Biochemist: What surface does this minibinder cover on its target, a RelE/ParE family toxin from a type II toxin-antitoxin system of Pseudomonadota?

The target is: MVRRKPVVRVQQVATLRLDAIFRYTRGRWGQPQAERYLKGLFKAAEGLLSHATPSRPIPAAFGIADGYFFRYQHHFVYCRTLANGDVGIVTVLHEKMHQIARFHDDFAAPR

The 68-residue starting binder is: MFSKFFKSKKQEKKFNKAFDKFMKAQGKKSKKQPDEVEDEDGNKYFELTFKQMKFIFNFLKSFKKFLQ

Folding the sequences together gives this model.
Amino acid sequence: MVRRKPVVRVQQVATLRLDAIFRYTRGRWGQPQAERYLKGLFKAAEGLLSHATPSRPIPAAFGIADGYFFRYQHHFVYCRTLANGDVGIVTVLHEKMHQIARFHDDFAAPR
Amino acid sequence: MFSKFFKSKKQEKKFNKAFDKFMKAQGKKSKKQPDEVEDEDGNKYFELTFKQMKFIFNFLKSFKKFLQ
């Protein structure tokens, strides 16, 4: 009963939000801090696979299956479990910008 | 921050196509299965290292004029 080892994946368009975070952090605190911030964010997301990172389910009322989020410092990382067992980072929002409407917009990506 | 990243659907398709080509060209010359997974809503997900993310950020500079 051996499963494939799951990994963390990033939604293609979410790379745009990660880019914005990196550039903002770099501009404010320098490149080493920006690199540490993003490395830590990915490490925390990897902790979802081992259940080391505590997370909260996204309310089912948003119509998003297997959605979870967790806080990493000043951001909320929104994820879902993909059919192959991997964790998919859907988006990342600054703690001051996490509103219900933004959840719907980001999770309702075009099909 | 918002779900609409692009000014038009045409620009989004161009980005998706170029992104796929960029990911395939990322020094992975040997036969590799496609590295994307789709969710139930059709969104595409890629396994990315932090090092690859830095290359992606440089790639994204090429598409700033397509973004909102």
């Amino acid at each position: 009963m051996v499963r494939r080892k799951p990994v963390v994946r990033v939604q293609q368009v979410a790379t745009l939000r990660l880019d914005a975070i990196f550039r903002y952090t770099r501009g404010r605190w320098g490149q080493p801090q920006a690199e540490r911030y993003l490395k830590g964010l990915f490490k925390a997301a990897e902790g979802l696979l081992s259940h080391a990172t505590p997370s909260r389910p996204i309310p089912a009322a948003f119509g998003i299956a297997d959605g979870y989020f967790f806080r990493y410092q000043h951001h909320f990382v929104y994820c879902r479990t993909l059919a192959n067992g991997d964790v998919g980072i859907v988006t990342v929002l600054h703690e001051k910008m996490h509103q219900i409407a933004r959840f719907h917009d980001d999770f309702a990506a075009p099909r | 921050m918002f779900s609409k990243f692009f000014k038009s659907k045409k620009q989004e398709k161009k980005f998706n196509k170029a992104f796929d080509k960029f990911m395939k060209a990322q020094g992975k010359k040997s036969k590799k299965q496609p590295d994307e997974v789709e969710d139930e809503d059709g969104n595409k997900y890629f396994e990315l290292t932090f090092k690859q993310m830095k290359f992606i950020f440089n790639f994204l500079k090429s598409f700033k004029k397509f973004l909102q």

Structural biologist: It covers an exposed strand around target R9 and V10, and a neighboring helical surface with L16, L18, L38 and F42. The binder's second strand pairs with that strand, and its second helix lies against the helices. All structures and outcomes here are computed, with no experimental check.

Biochemist: Each variant mutates the reference, our best binder so far. What do F2L and F15R do?

Structural biologist: Predicted affinity falls sharply. Binder F2, in the opening loop, has no steady contact, while F15, in the first helix, rests against target Q12. The variant cannot be placed reliably. A charge replacing the F15 ring may be disruptive, but neither mutation is tested alone.

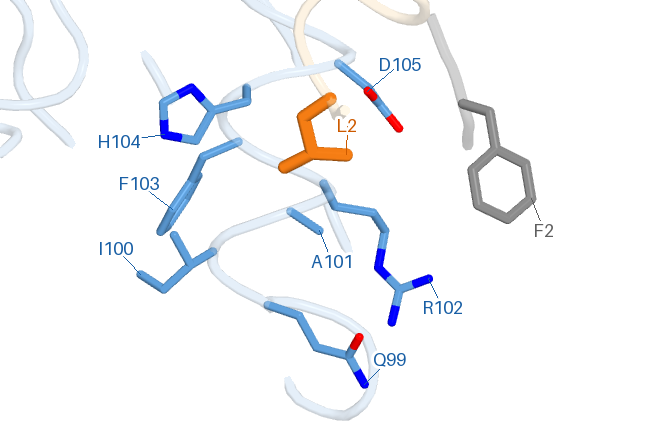
F2L overlaid on the reference pose near target R102 and F103, with the old side chain gray, the new one orange and target residues blue. Dashes in these pictures mark polar contacts in a single prediction; the text goes by what most predictions agree on, which may be fewer bonds.

Biochemist: What about K4E and D41N, both in loops?

Structural biologist: Computed binding goes up, making this the reference. Binder K4 has no steady partner, whereas E4 forms salt bridges with target R17 and R102. N41 gives up the bridge to target R80 and only grazes F107 and P110. The new charge pairing plausibly outweighs that loss.

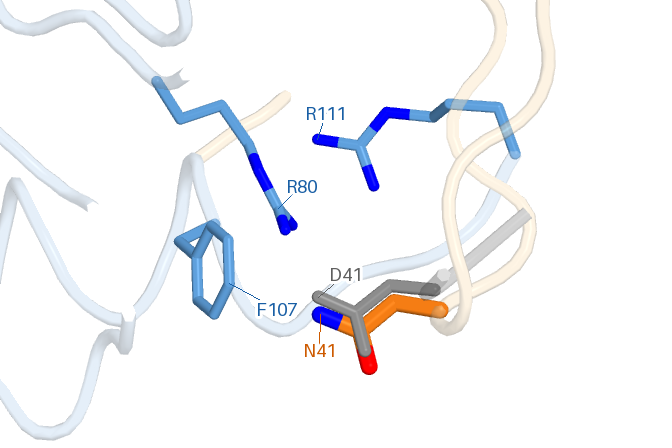
D41N with target R80, F107 and R111.

Biochemist: And F57R, in the second helix?

Structural biologist: It scores above the reference and is carried forward. The phenylalanine touches target L18, D19, F22 and L38; the arginine keeps only F22 and sits near the like charge of R26. Those contacts don't explain the gain, although elsewhere binder N41 now hydrogen bonds to the backbone of target F107.

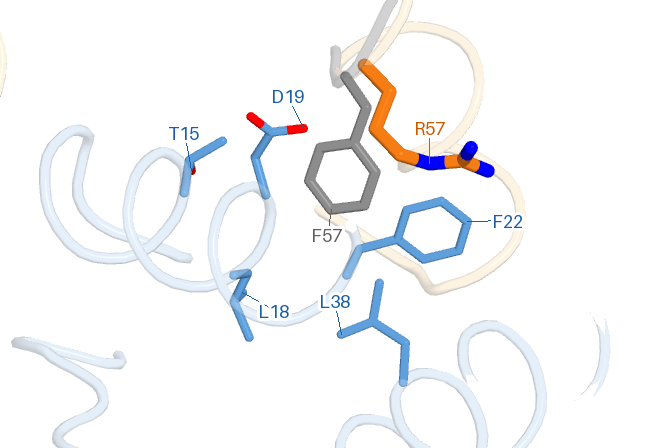
F57R with target L18, D19, F22 and L38.

Biochemist: How do F5Y and D39N fare?

Structural biologist: This variant is expected to be a much weaker binder. In the opening loop, Y5 keeps target L16 and R17 but loses V13. In the first strand, neutral N39 loses the salt bridge to target R80. Either loss could contribute.

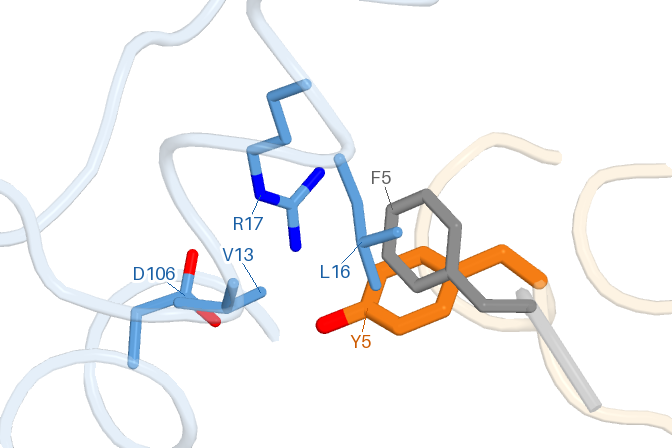
F5Y with target V13, L16 and R17.

Biochemist: What happens with L48F, in the loop before the second helix?

Structural biologist: Computed binding goes down. The ring keeps leucine's contacts with target V8, V10 and F42 and adds R9 and L18. However, binder N41 loses target F107, and binder Y45 loses target I89, so the extra bulk may shift the rest of the interface.

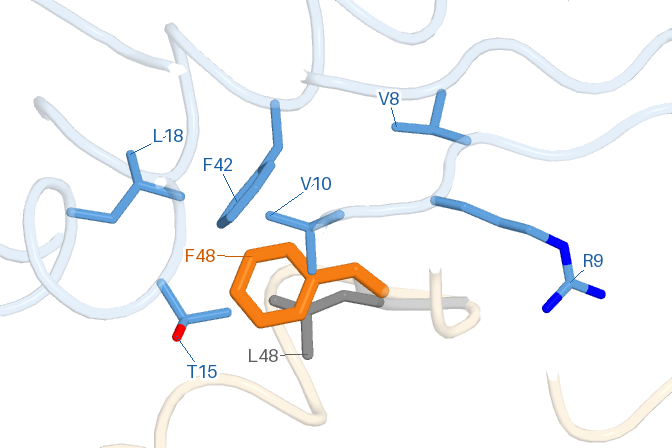
L48F with target V8, R9, V10, L18 and F42.

Biochemist: And D39E?

Structural biologist: It is expected to hurt. Glutamate keeps the bridge to target R80 and reaches L82, but binder E40 loses its own bridge to R80, and binder Q33 and P34 lose hydrogen bonds to the target. Side-chain length seems to matter here even when charge is preserved.

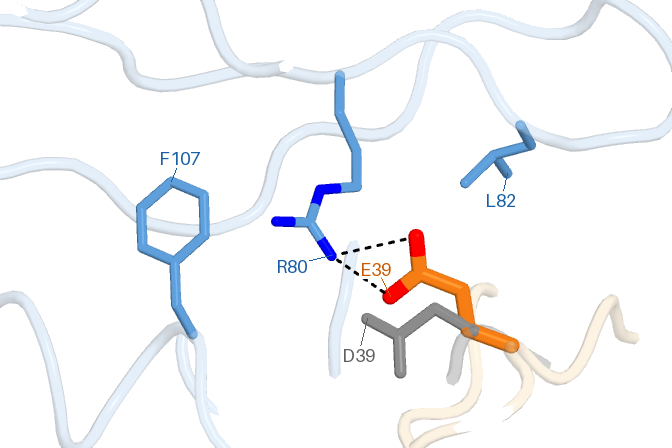
D39E with target R80, L82 and F107.

Biochemist: What of V37A in the first strand, with L60Q in the second helix?

Structural biologist: They score far below the reference. Valine touches target R9, L82 and N84, while alanine reaches only R9. Q60 keeps target L16 and trades contact with D19 for a hydrogen bond to T15. Both mutations remove nonpolar surface, a possible cause of the drop.

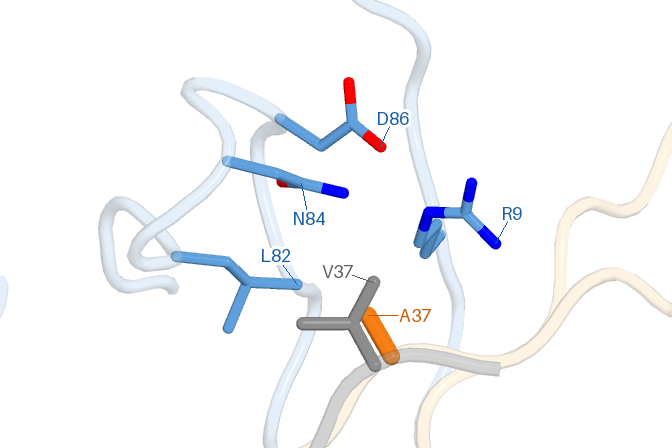
V37A with target R9, L82 and N84.

Biochemist: What does Y45W do in the second strand?

Structural biologist: Predicted affinity falls. Tyrosine already lies across target R9, V10, Q11, L82, G88 and I89. Tryptophan adds R80 and V90, but binder V37 loses target L82 and N84, and binder N41 loses its hydrogen bond. The larger ring may crowd its neighbors.

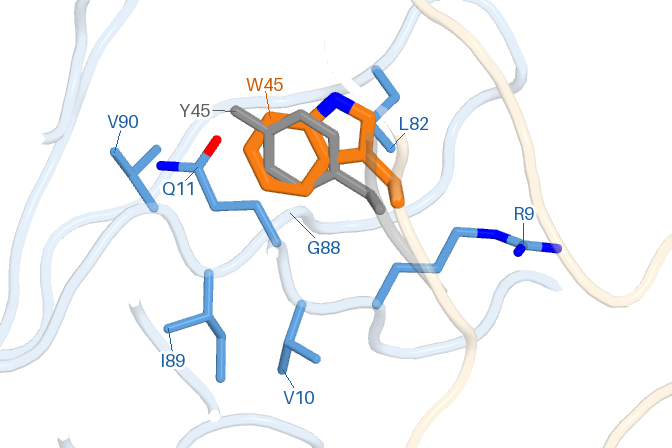
Y45W with target R9, V10, Q11, L82 and V90.

Biochemist: And E36D with V37F?

Structural biologist: The pair is expected to hurt. Either acid at loop position 36 only brushes target R9. F37 keeps valine's partners and adds target A83, yet binder E4 loses its bridge to target R102, and binder Q33 and P34 lose hydrogen bonds. Again, bulk may unsettle distant contacts.

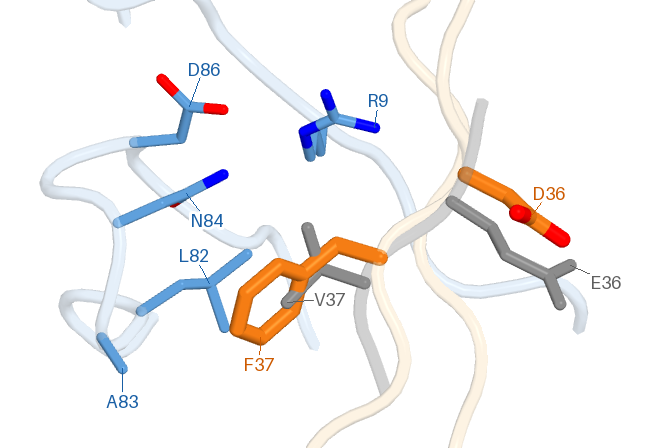
V37F and E36D with target R9, L82, A83 and N84.

Biochemist: What about M1S, N16D and L48I together?

Structural biologist: Predicted affinity rises, and all three enter the reference. S1 has less contact than methionine with target V13, while neighboring binder F2 settles against target Q12, V13 and L16. In the first helix, D16 preserves the hydrogen bond to Q12. I48 keeps target V10 and F42 but loses the backbone bond to V8. The newly engaged F2 may explain the gain, though no single mutation can be credited.

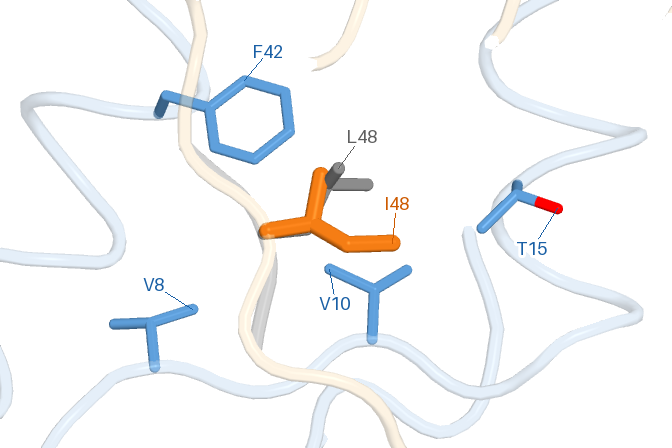
L48I with target V8, V10 and F42.

Biochemist: And T49N, just before the second helix?

Structural biologist: It scores below the reference. Threonine only skims target F42, and asparagine skims F42 and E46. Such marginal contacts don't explain the result.

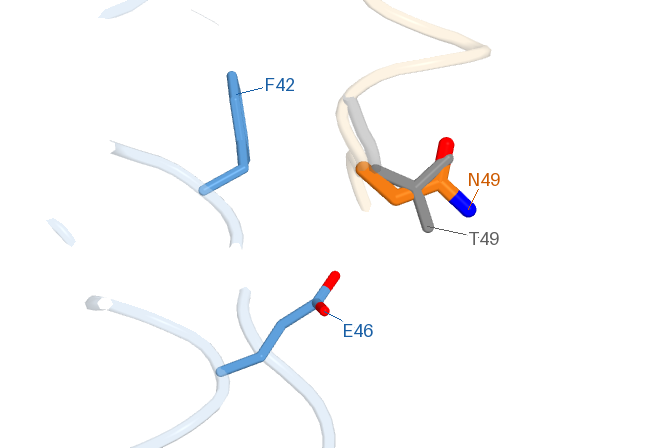
T49N with target F42 and E46.

Biochemist: How about E47W in the second strand and M53Y in the second helix?

Structural biologist: Computed binding goes down steeply. W47 touches target V7 and R9, as glutamate does. Y53 keeps methionine's partners, target L38 and F42, and hydrogen bonds to the backbone of L18 and D19, while binder L60 loses target L16. A rigid, polar-tipped ring may suit this hydrophobic patch less than flexible methionine, but W47 could also be responsible.

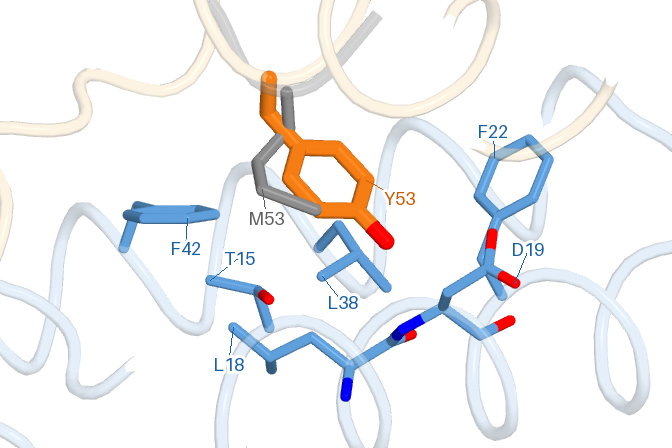
M53Y with target L18, D19, L38 and F42.

Biochemist: What does K64Y do, farther along that helix?

Structural biologist: Predicted affinity is essentially unchanged, so the reference stays. Lysine forms a salt bridge with target D19 but lies near positive R23; tyrosine just grazes L16 and D19. Losing an attraction and a repulsion together may cancel out.

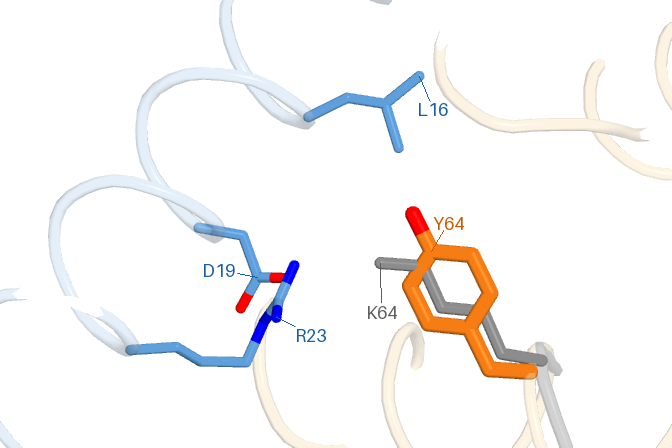
K64Y with target L16, D19 and R23.

Biochemist: And F5E with F46Y?

Structural biologist: The variant is expected to be a weaker binder. E5 keeps target L16 but loses R17, and binder E4 loses its bridge to R17 too. In the second strand, Y46 keeps the backbone bond to target V10 but loses contact with Q12. One or both sites may prefer a nonpolar ring.

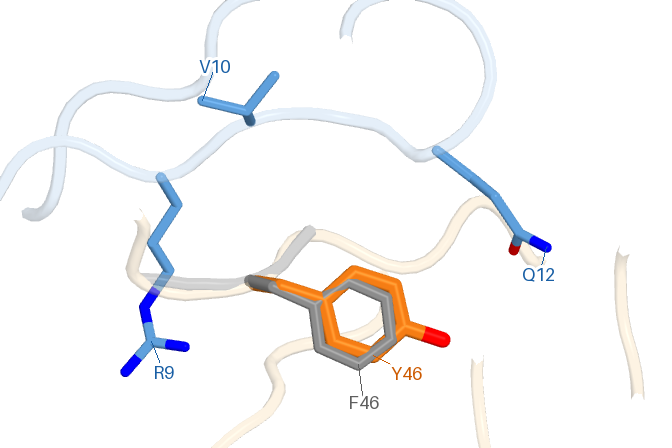
F46Y with target R9, V10 and Q12.

Biochemist: What about K32I and E36P, in the loop before the first strand?

Structural biologist: They are expected to help, and both are kept. Neither residue at position 32 has a steady target contact, and proline, like glutamate, only brushes target R9. Binder Y45 regains target I89. Proline may stiffen the approach to the strand, but the direct contacts offer little explanation.

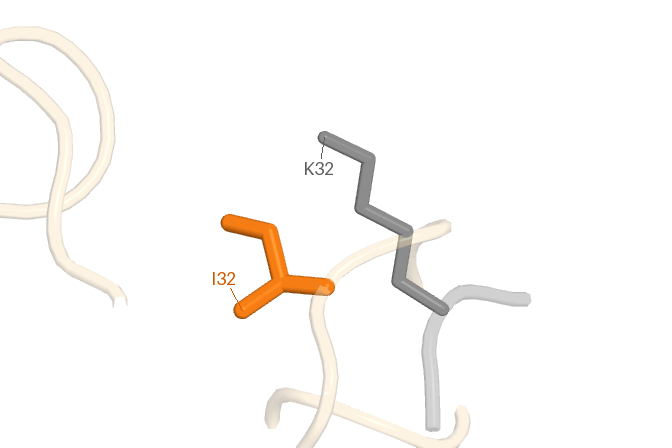
K32I, with no target residue close enough to draw.

Biochemist: And F19Y, Y45K and I48Q?

Structural biologist: That variant scores far below the reference, and its placement is too uncertain to assign contacts. In the reference, binder F19, in the first helix, touches target Q12, Y45 spans the target's strands, and I48 meets target V10 and F42. Making all three more polar probably strips away important hydrophobic contact, though their shares cannot be separated.

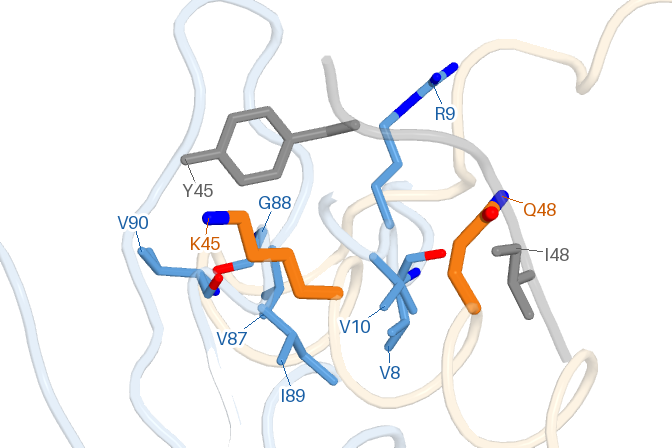
Y45K and I48Q overlaid on the reference pose, with target R9, V10, G88, I89 and V90.

Biochemist: Which design comes out best overall?

Structural biologist: The one carrying M1S, K4E, N16D, K32I, E36P, D41N, L48I and F57R. It scores far above the start, with a confidently predicted interface.

Its sequence is: SFSEFFKSKKQEKKFDKAFDKFMKAQGKKSKIQPDPVEDENGNKYFEITFKQMKFIRNFLKSFKKFLQ

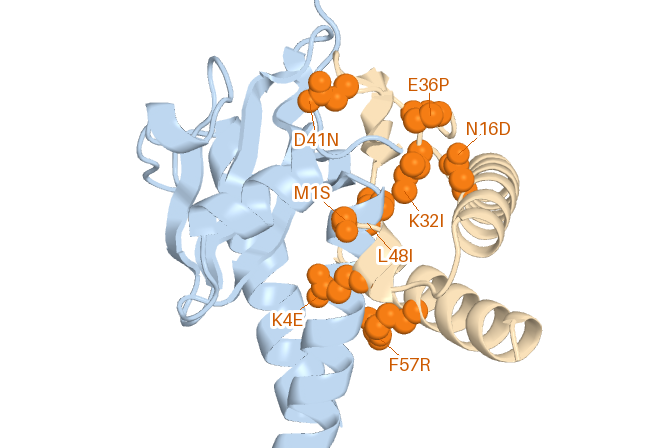
The final complex, with the target pale blue, the binder pale orange and side chains that differ from the start as orange spheres.

Biochemist: So what does this target want from a binder?

Structural biologist: The predictions favor a strand that pairs with target V10 and Q12 through the backbones of binder F46 and K44, with tyrosine at 45 and a compact valine at 37 covering target R9 and L82. Around that, they favor nonpolar side chains: binder F2, F5 and L60 against target L16, an aliphatic residue at 48 against V10 and F42, and binder F50 and M53 against target L38 and F42. At the edges, the best design has E4 facing target R17 and R102, E40 facing R80, and N41 bonding to the backbone of F107. Arginine is favored over phenylalanine at 57, for unclear reasons.

They disfavor enlarging 45 to tryptophan, 48 to phenylalanine or 39 to glutamate, even though each adds local contacts, and they disfavor asparagine at 49. With less certainty, because those mutations come in groups, they argue against resizing 37, putting tyrosine at 53, or making the hydrophobic contact positions 5, 15, 45, 48 and 60 more polar.